The surface that this minibinder covers is one face of a helix near the N-terminus of YabA, an initiation control protein from Streptococcus. Leucines and phenylalanines form a hydrophobic stripe along it, bordered by polar side chains and ending in a charged patch. The binder lays two helices, joined by a loop, along this stripe.

Target sequence: MTNKELLQAFDGFSEELLTVLGTSERLKKQVQTVLEENARLRLENRQLQELLAQRQAPAVEKNTHNTGKEHLEQLYNEGFHVCNDFYGQSRGSREDCLICMELLYRDDR

Starting binder: SPVSELSRAEKIILAMRTHIEGAVEAIELVLAAGDGDEEGDRKRRRAYRIMREHKAEAVRILLA

This is the structural model for those sequences.
Amino acid sequence: MTNKELLQAFDGFSEELLTVLGTSERLKKQVQTVLEENARLRLENRQLQELLAQRQAPAVEKNTHNTGKEHLEQLYNEGFHVCNDFYGQSRGSREDCLICMELLYRDDR
Amino acid sequence: SPVSELSRAEKIILAMRTHIEGAVEAIELVLAAGDGDEEGDRKRRRAYRIMREHKAEAVRILLA
Repeated sequence: MTNKELLQAFDGFSEELLTVLGTSERLKKQVQTVLEENARLRLENRQLQELLAQRQAPAVEKNTHNTGKEHLEQLYNEGFHVCNDFYGQSRGSREDCLICMELLYRDDR
Repeated sequence: SPVSELSRAEKIILAMRTHIEGAVEAIELVLAAGDGDEEGDRKRRRAYRIMREHKAEAVRILLA
């Protein structure tokens, strides 16, 4: 194998690594978009359900549905990350994740 | 041992390991990069720089 042939083969290997890098970035963005839309839809569903309940007269209250933020907060309280980097991974026994807490409790009003 | 004393097979394997190490570091940076802020943009630029630098080192090893 000549040096030219070796460099050409290695360039092919390098292009595959660059492709994996780009695919990793795109997949992360797609997953984050899906999770954000899911949370938004769950919030809208809850808001519509509250409006329908208001039209039907007050009833003894129960709350069995979570909003998107409440769902994320429940997952965090169960010991899992909700931040971009580690979503769904265990946080270990007692350590708070500042990135998760910023996501859950940031002022967005 | 200097890299020039390695066999051709040893050079290929070392070059592959070198490039893979850069790829792992770069992927970790893009996975950590936030959207829509300058810090995230710097991480993505750094990731591609790391890839280029490690590729260049790997080629140097192949040709040593």

All structures and binding outcomes here are computational estimates, and none has been measured.

Each step alters the running best, initially the starting binder, and its substitutions are kept only if predicted binding improves.

The first step changes binder Ala32 to Thr at the end of the first helix, where alanine grazes target Lys28 and Asp85. The substitution makes a predicted equivalent binder. Threonine finds no lasting contact, suggesting that this position lies outside the working interface.

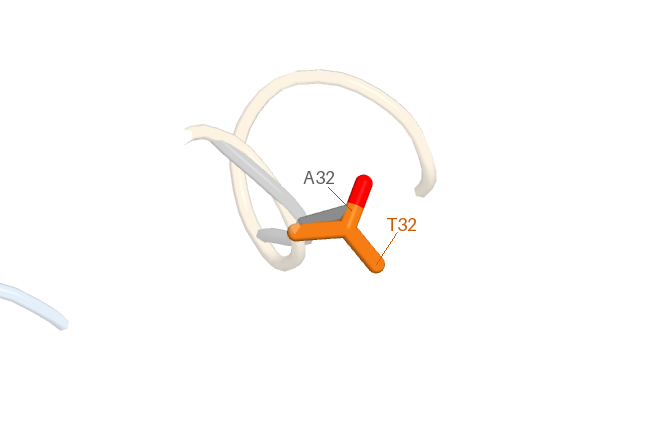
Ala32 to Thr, with no target residue near enough to draw; close-ups show old side chains in gray, new ones in orange and target residues in blue. Each close-up shows one of several predicted models, with close polar atoms joined by dashes; the text counts only contacts that most of the models share.

Binder Ala15, in the first helix, rests against target Phe10. Ala15 to Asp is evaluated, and the computed call is strongly unfavorable. No reliable complex emerges. A carboxylate pressed against an aromatic ring would probably shed water without gaining a polar partner.

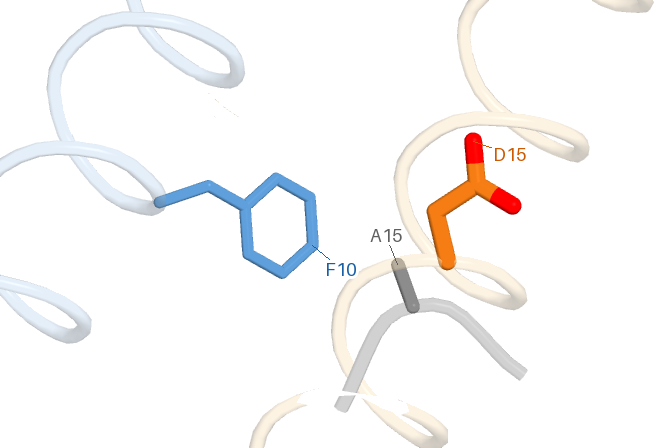
Ala15 to Asp, with target Phe10.

Binder Ala58 meets the same Phe10 from the second helix. Given Ala58 to Gly, the variant is expected to surpass the running best. Glycine only brushes the ring, and binder Val30 loses its packing on target Glu25. Lost contacts do not explain a gain, though removing the methyl group may relieve crowding. Gly58 is carried forward.

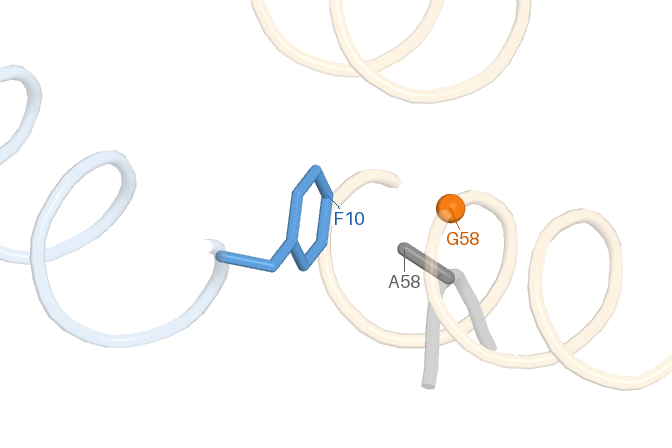
Ala58 to Gly, with target Phe10.

In the binder's loop, Gly34 lies at the fringe of target Lys28. Gly34 to Arg leaves modelled binding about the same. The arginine merely skims target Gln32, while neighboring binder Asp35 gains contacts with Lys29 and Gln32 and binder Leu31 stops packing on Lys28. These shifts may roughly cancel.

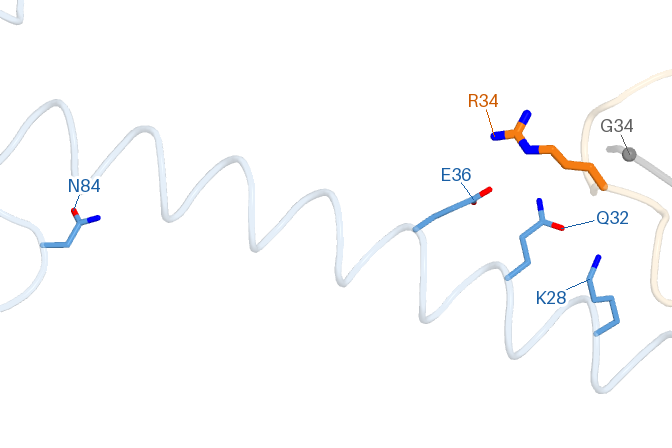
Arg replacing Gly34, with target Lys28, Gln32, Glu36 and Asn84.

Binder Arg8, early in the first helix, hydrogen-bonds to the backbone of target Met1. With Arg8 to Phe, predicted binding drops. The ring packs on target Leu6 but cannot donate a hydrogen bond, and this exposed end of the site may suit a polar side chain better.

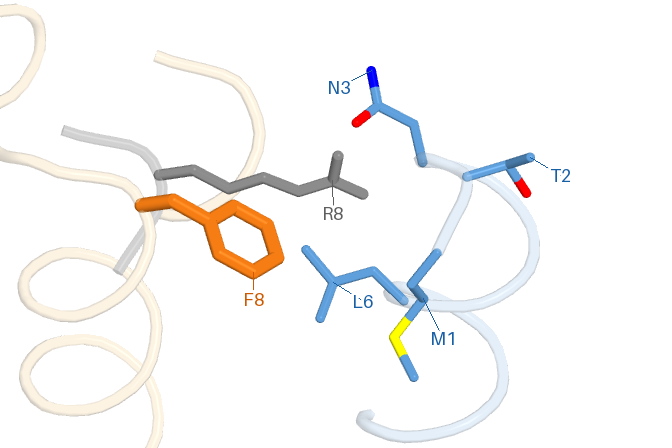
Arg8 to Phe, with target Met1, Thr2, Asn3 and Leu6.

The next step combines Arg8 to Leu, Ile20 to Leu and Leu62 to Glu. The original residues touch target Met1, Phe13, and the pair Leu6 and Phe10, respectively. This binder is predicted to underperform the running best by a wide margin, and has no dependable pose. Charge on the hydrophobic stripe at position 62 is a plausible cause, though it is not tested alone.

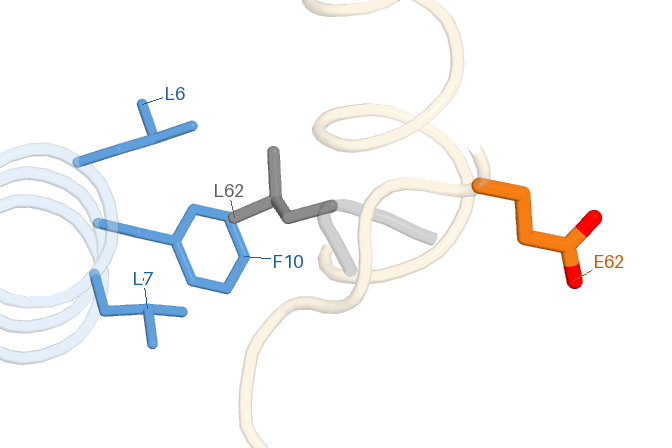
Leu62 to Glu, overlaid on the earlier pose, with target Leu6, Leu7 and Phe10.

Binder Met51 reaches from the second helix to target Leu17 and Leu18. Relative to the running best, Met51 to Thr makes a much poorer binder in the model. Threonine keeps Leu18 but loses Leu17. It is probably too short to fill the space, and its β-branch is less suited to a helix.

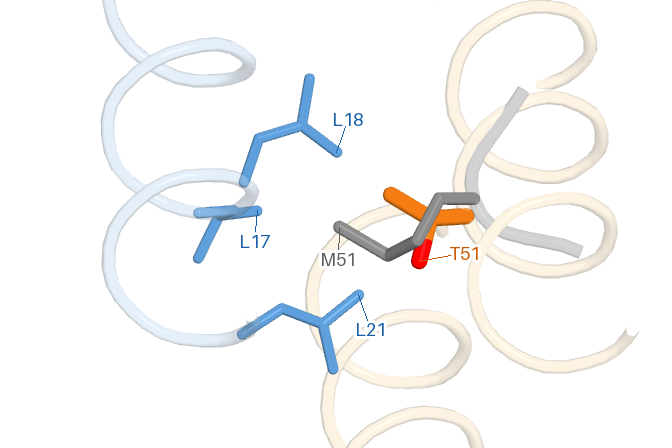
Met51 to Thr, with target Leu17, Leu18 and Leu21.

His19 to Asn, Ala26 to Pro and Asp35 to Tyr are evaluated together. Binder His19 packs on target Phe10, Ser14 and Leu17 and hydrogen-bonds to Ser14; Ala26 sits on Leu21, and Asp35 grazes Lys29 and Gln32. The predicted effect is strongly unfavorable, with no convincing complex. Asparagine offers less packing surface and proline may disrupt the first helix, but their effects cannot be separated.

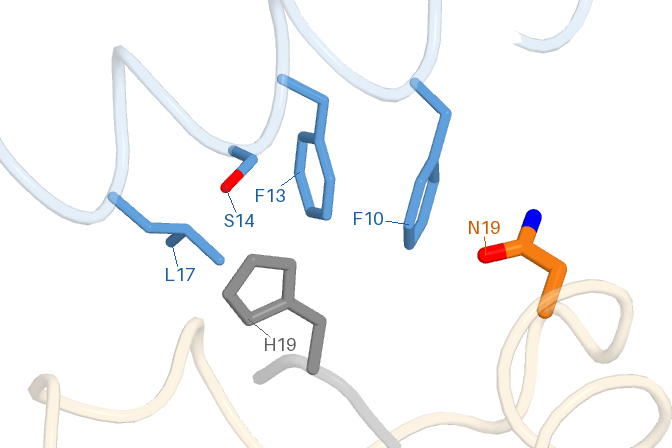
His19 to Asn, overlaid on the earlier pose, with target Phe10, Phe13, Ser14 and Leu17.

Binder Ala32 still lies just within reach of target Lys28. Given Ala32 to His, the variant is expected to roughly equal the running best. Histidine makes the same glancing contact, so, as with threonine, the side chain appears to matter little.

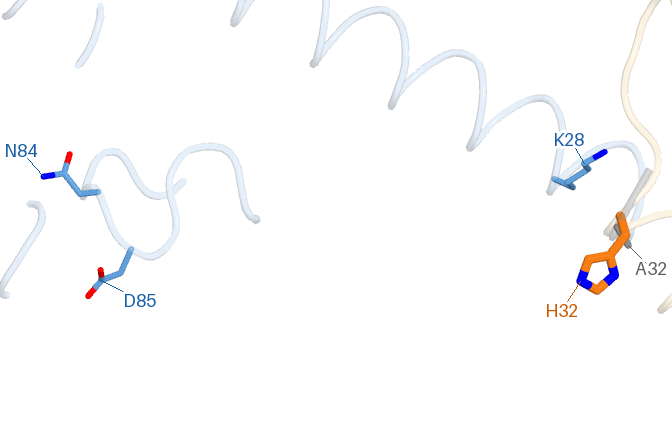
Ala32 to His, with target Lys28, Asn84 and Asp85.

Gly58 to Gln alters the binder residue that now brushes target Phe10. The substitution is predicted to make binding far worse, and no pose can be trusted. Glycine, alanine and glutamine rank in order of size, smallest first, which suggests that the ring leaves almost no room here.

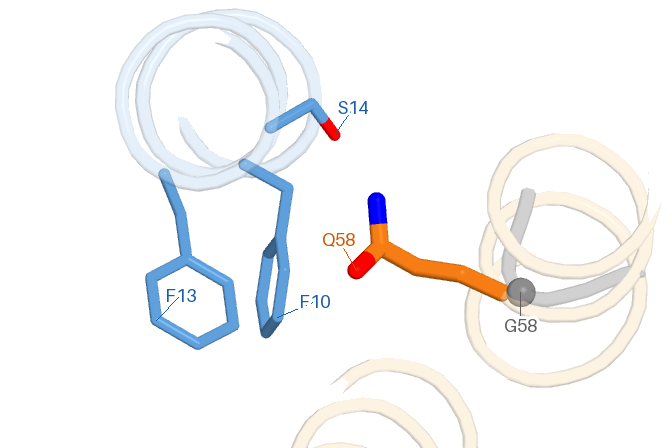
Gly58 to Gln, with target Phe10, Phe13 and Ser14.

Another step brings Asp35 to Arg, Arg44 to Glu and Leu62 to Ile. Binder Asp35 lightly touches target Lys29 and Gln32, Arg44 in the second helix skims Glu25, and Leu62 packs on Leu6 and Phe10. Binding falls, per the model. Arg35 forms a salt bridge with target Glu36, and Ile62 adds Leu7 to its partners. Glu44 pairs with Lys29 but also sits near the like-charged Glu25. That repulsion, or isoleucine's different shape, may outweigh the new contacts.

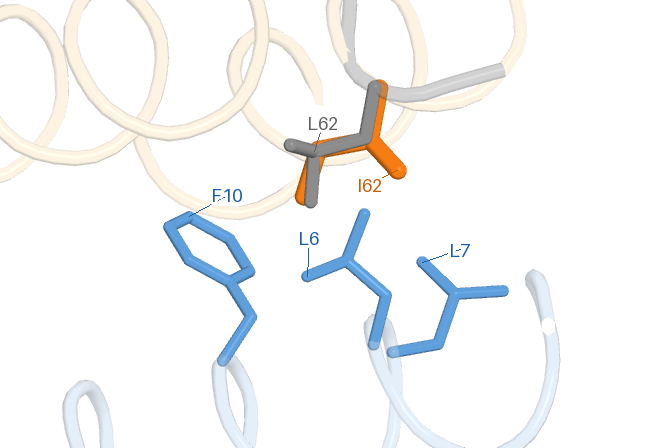
Leu62 to Ile, with target Leu6, Leu7 and Phe10.

Arg8 to His, Ile12 to Phe and Met51 to Tyr replace the binder's contacts with target Met1, with Leu6, and with Leu17 and Leu18, respectively. The variant roughly matches the running best in predicted binding. His8 loses the hydrogen bond, while Phe12 spreads over Leu6, Ala9 and Phe10. Tyr51 keeps both leucines and hydrogen-bonds to Ser14. Gains may offset losses, and tyrosine seems to supply the reach that threonine lacks.

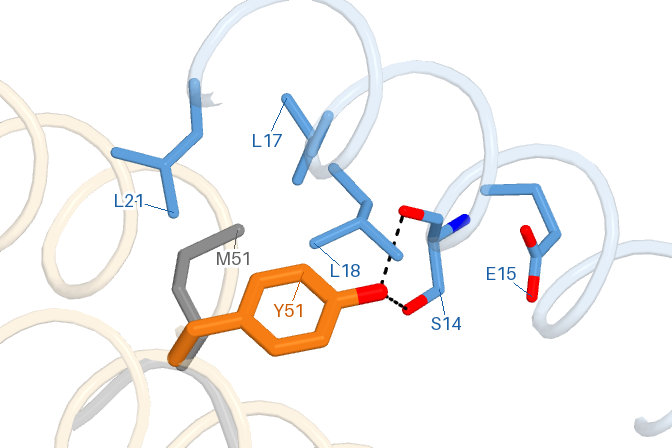
Met51 to Tyr, with target Ser14, Glu15, Leu17, Leu18 and Leu21.

His19 to Tyr comes with Val59 to Phe and Leu63 to Met. Binder His19 bonds to target Ser14 between Phe10 and Leu17; in the second helix, Val59 packs on Leu7 and Phe10, and Leu63 on Leu7. Together the changes make a far poorer predicted binder. Tyr19 adds Phe13 but loses the hydrogen bond, Phe59 loses Phe10, and Met63 stays on Leu7. The larger rings may spoil a close fit around Phe10.

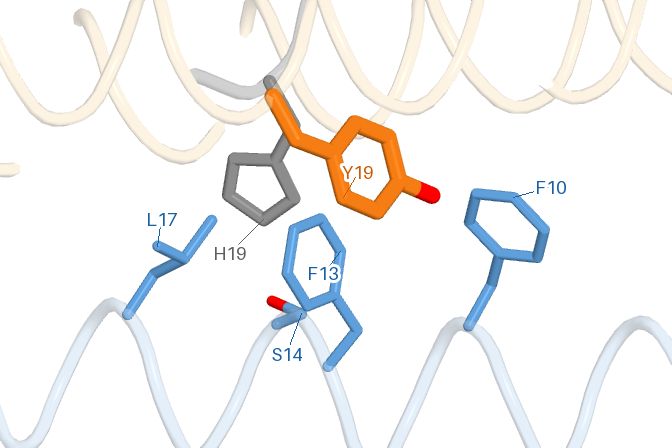
His19 to Tyr, with target Phe10, Phe13, Ser14 and Leu17.

Ile12 to His, Asp37 to Glu and Arg44 to Lys are assessed next. Binder Ile12 packs on target Leu6, Asp37 in the loop has no stable partner, and Arg44 grazes Glu25. The computed call is strongly unfavorable, and the binder is not reliably placed. The latter substitutions preserve charge, so a polar ring against Leu6 is the likelier, though unproven, cause.

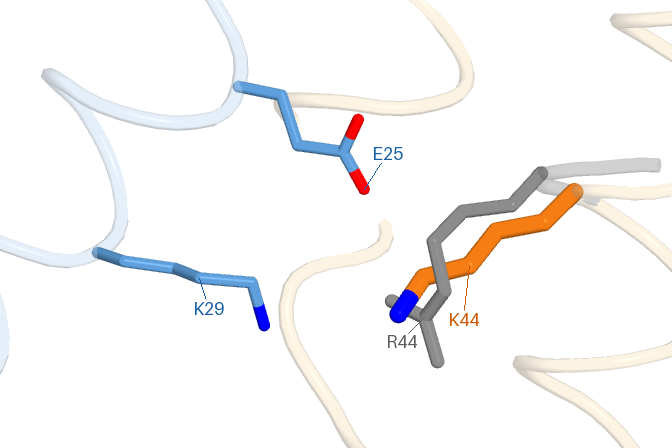
Arg44 to Lys, overlaid on the earlier pose, with target Glu25 and Lys29.

Binder Ile20 packs on target Phe13, Lys55 forms a salt bridge with Asp11 and leans on Ser14, and Leu63 covers Leu7. Given Ile20 to Val, Lys55 to Pro and Leu63 to Ile, the variant is expected to fall far short of the running best. No credible pose results. Proline removes the charge and could kink the second helix, although the other changes may contribute.

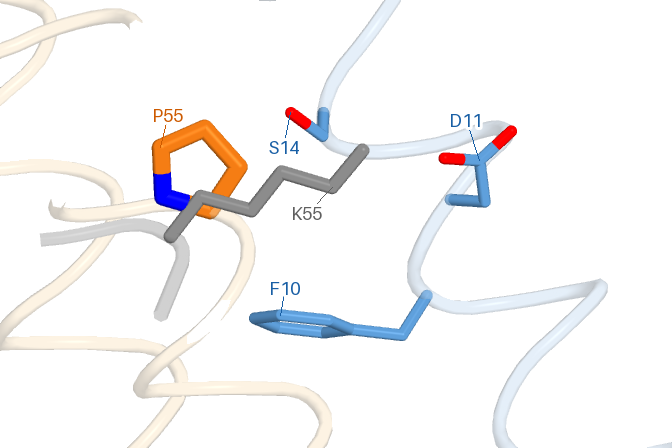
Lys55 to Pro, overlaid on the earlier pose, with target Phe10, Asp11 and Ser14.

Ser7 to Pro, Gly34 to Asp and Asp35 to His all fall in binder loops. Ser7 has no steady partner, Gly34 grazes target Lys28, and Asp35 grazes Lys29 and Gln32. The modelled binder binds better, and all three substitutions are carried forward. Asp34 forms a salt bridge with Lys28, while His35 packs on Lys28 and Lys29 and makes a backbone hydrogen bond to Gln32. Pro7 stays off the target. Binder Leu31 and Ala33 each give up a contact with Lys28, but the loop seems to complement the basic patch better overall. No single substitution can be credited.

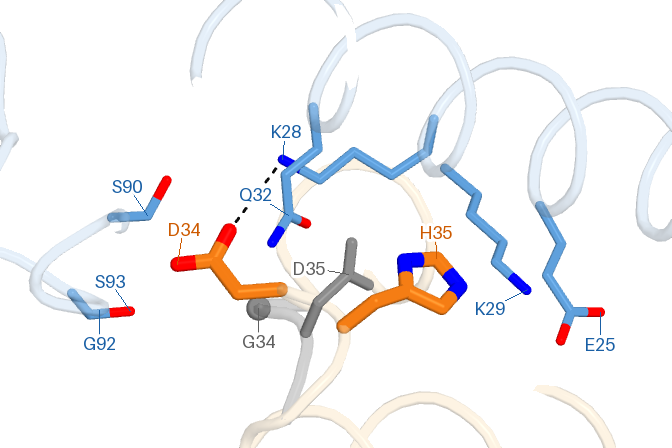
Gly34 to Asp and Asp35 to His, with the old binder overlaid on the new pose, near target Glu25, Lys28, Lys29 and Gln32.

Binder Leu31, late in the first helix, now holds target Lys28 through a backbone hydrogen bond. With Leu31 to Ala, predicted binding holds steady. Alanine keeps that bond, so the leucine side chain is probably dispensable. The running best retains Leu31.

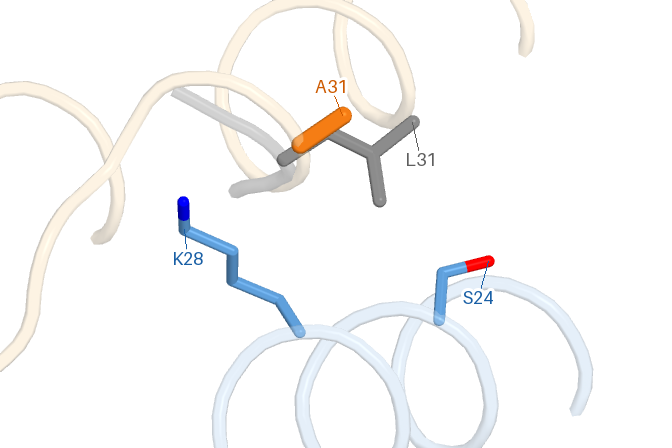
Leu31 to Ala, with target Ser24 and Lys28.

Ile12 to Tyr, Arg44 to Tyr and Leu62 to Met change binder residues that pack on target Leu6, on Glu25, and on Leu6 and Phe10, respectively. The variant is predicted to underperform the running best badly. Tyr12 adds Phe10, Tyr44 adds Lys29 and Met62 adds Leu7, but the Asp34 salt bridge disappears, as does the packing of binder Tyr48 on Leu18 and Val59 on Leu7. The new side chains may shift the binder at the expense of established contacts.

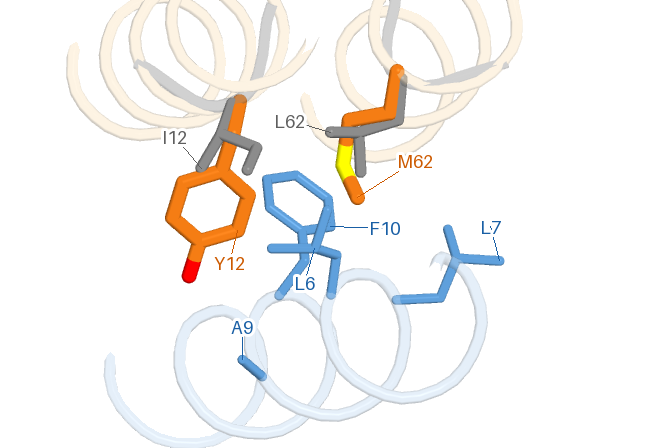
Leu62 to Met and Ile12 to Tyr, with the old binder overlaid on the new pose, near target Leu6, Leu7, Ala9 and Phe10.

A further step joins Ile12 to Val, Tyr48 to Ala and Leu62 to Ile. Binder Ile12 and Leu62 share target Leu6, with Leu62 also on Phe10; Tyr48, in the second helix, covers Leu18 and Leu21 and hydrogen-bonds to Glu25. The result is a much poorer predicted binder without a reliable pose. Removing the tyrosine plausibly uncovers the stripe, and the other changes could loosen the fit at Leu6.

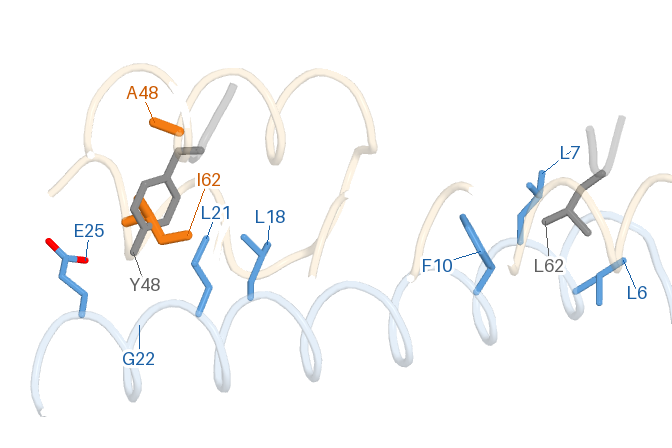
Tyr48 to Ala and Leu62 to Ile, overlaid on the earlier pose, with target Leu6, Phe10, Leu18, Leu21 and Glu25.

The best design overall carries Ser7 to Pro, Gly34 to Asp, Asp35 to His and Ala58 to Gly. Its interface is modelled with confidence, and it is predicted to bind far better than the starting binder.

Final binder: SPVSELPRAEKIILAMRTHIEGAVEAIELVLAADHGDEEGDRKRRRAYRIMREHKAEGVRILLA

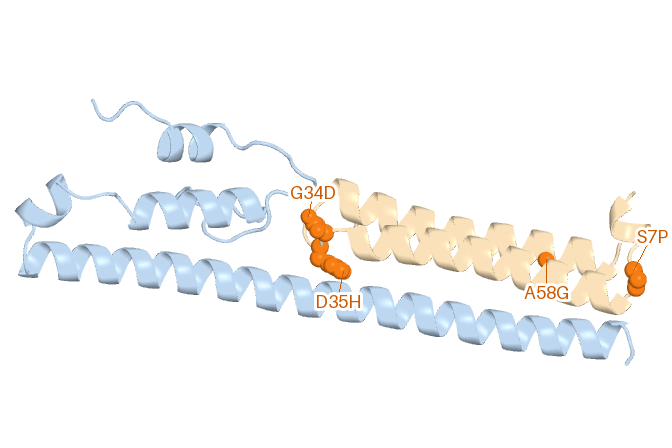
The final complex, with the target in pale blue, the binder in pale orange and side chains that differ from the start as orange spheres.

Against this target, the predictions favor close hydrophobic cover of the stripe. Binder Ile12, Val59, Leu62 and Leu63 enclose target Leu6, Leu7 and Phe10, while Met16 and Ile20 meet Phe13. Ala23, Ala26, Ile27, Val30, Tyr48 and Met51 cover Leu17, Leu18 and Leu21. Beside target Phe10, the preference is for a small nonpolar residue at binder position 15 and glycine at 58, whereas 51 needs a long or bulky side chain.

Along the borders, the favored design pairs binder Arg8 with target Met1 and Asn3, His19 with Ser14, Lys55 with Asp11, Tyr48 with Glu25, and the loop's Asp34 and His35 with Lys28, Lys29 and Gln32, though most of these pairings are tested only in combination. Binder positions 31 and 32 appear tolerant. The predictions discourage charge or crowding against Phe10, shortened side chains over the central leucines and, less certainly, proline within the helices or an acid facing Glu25.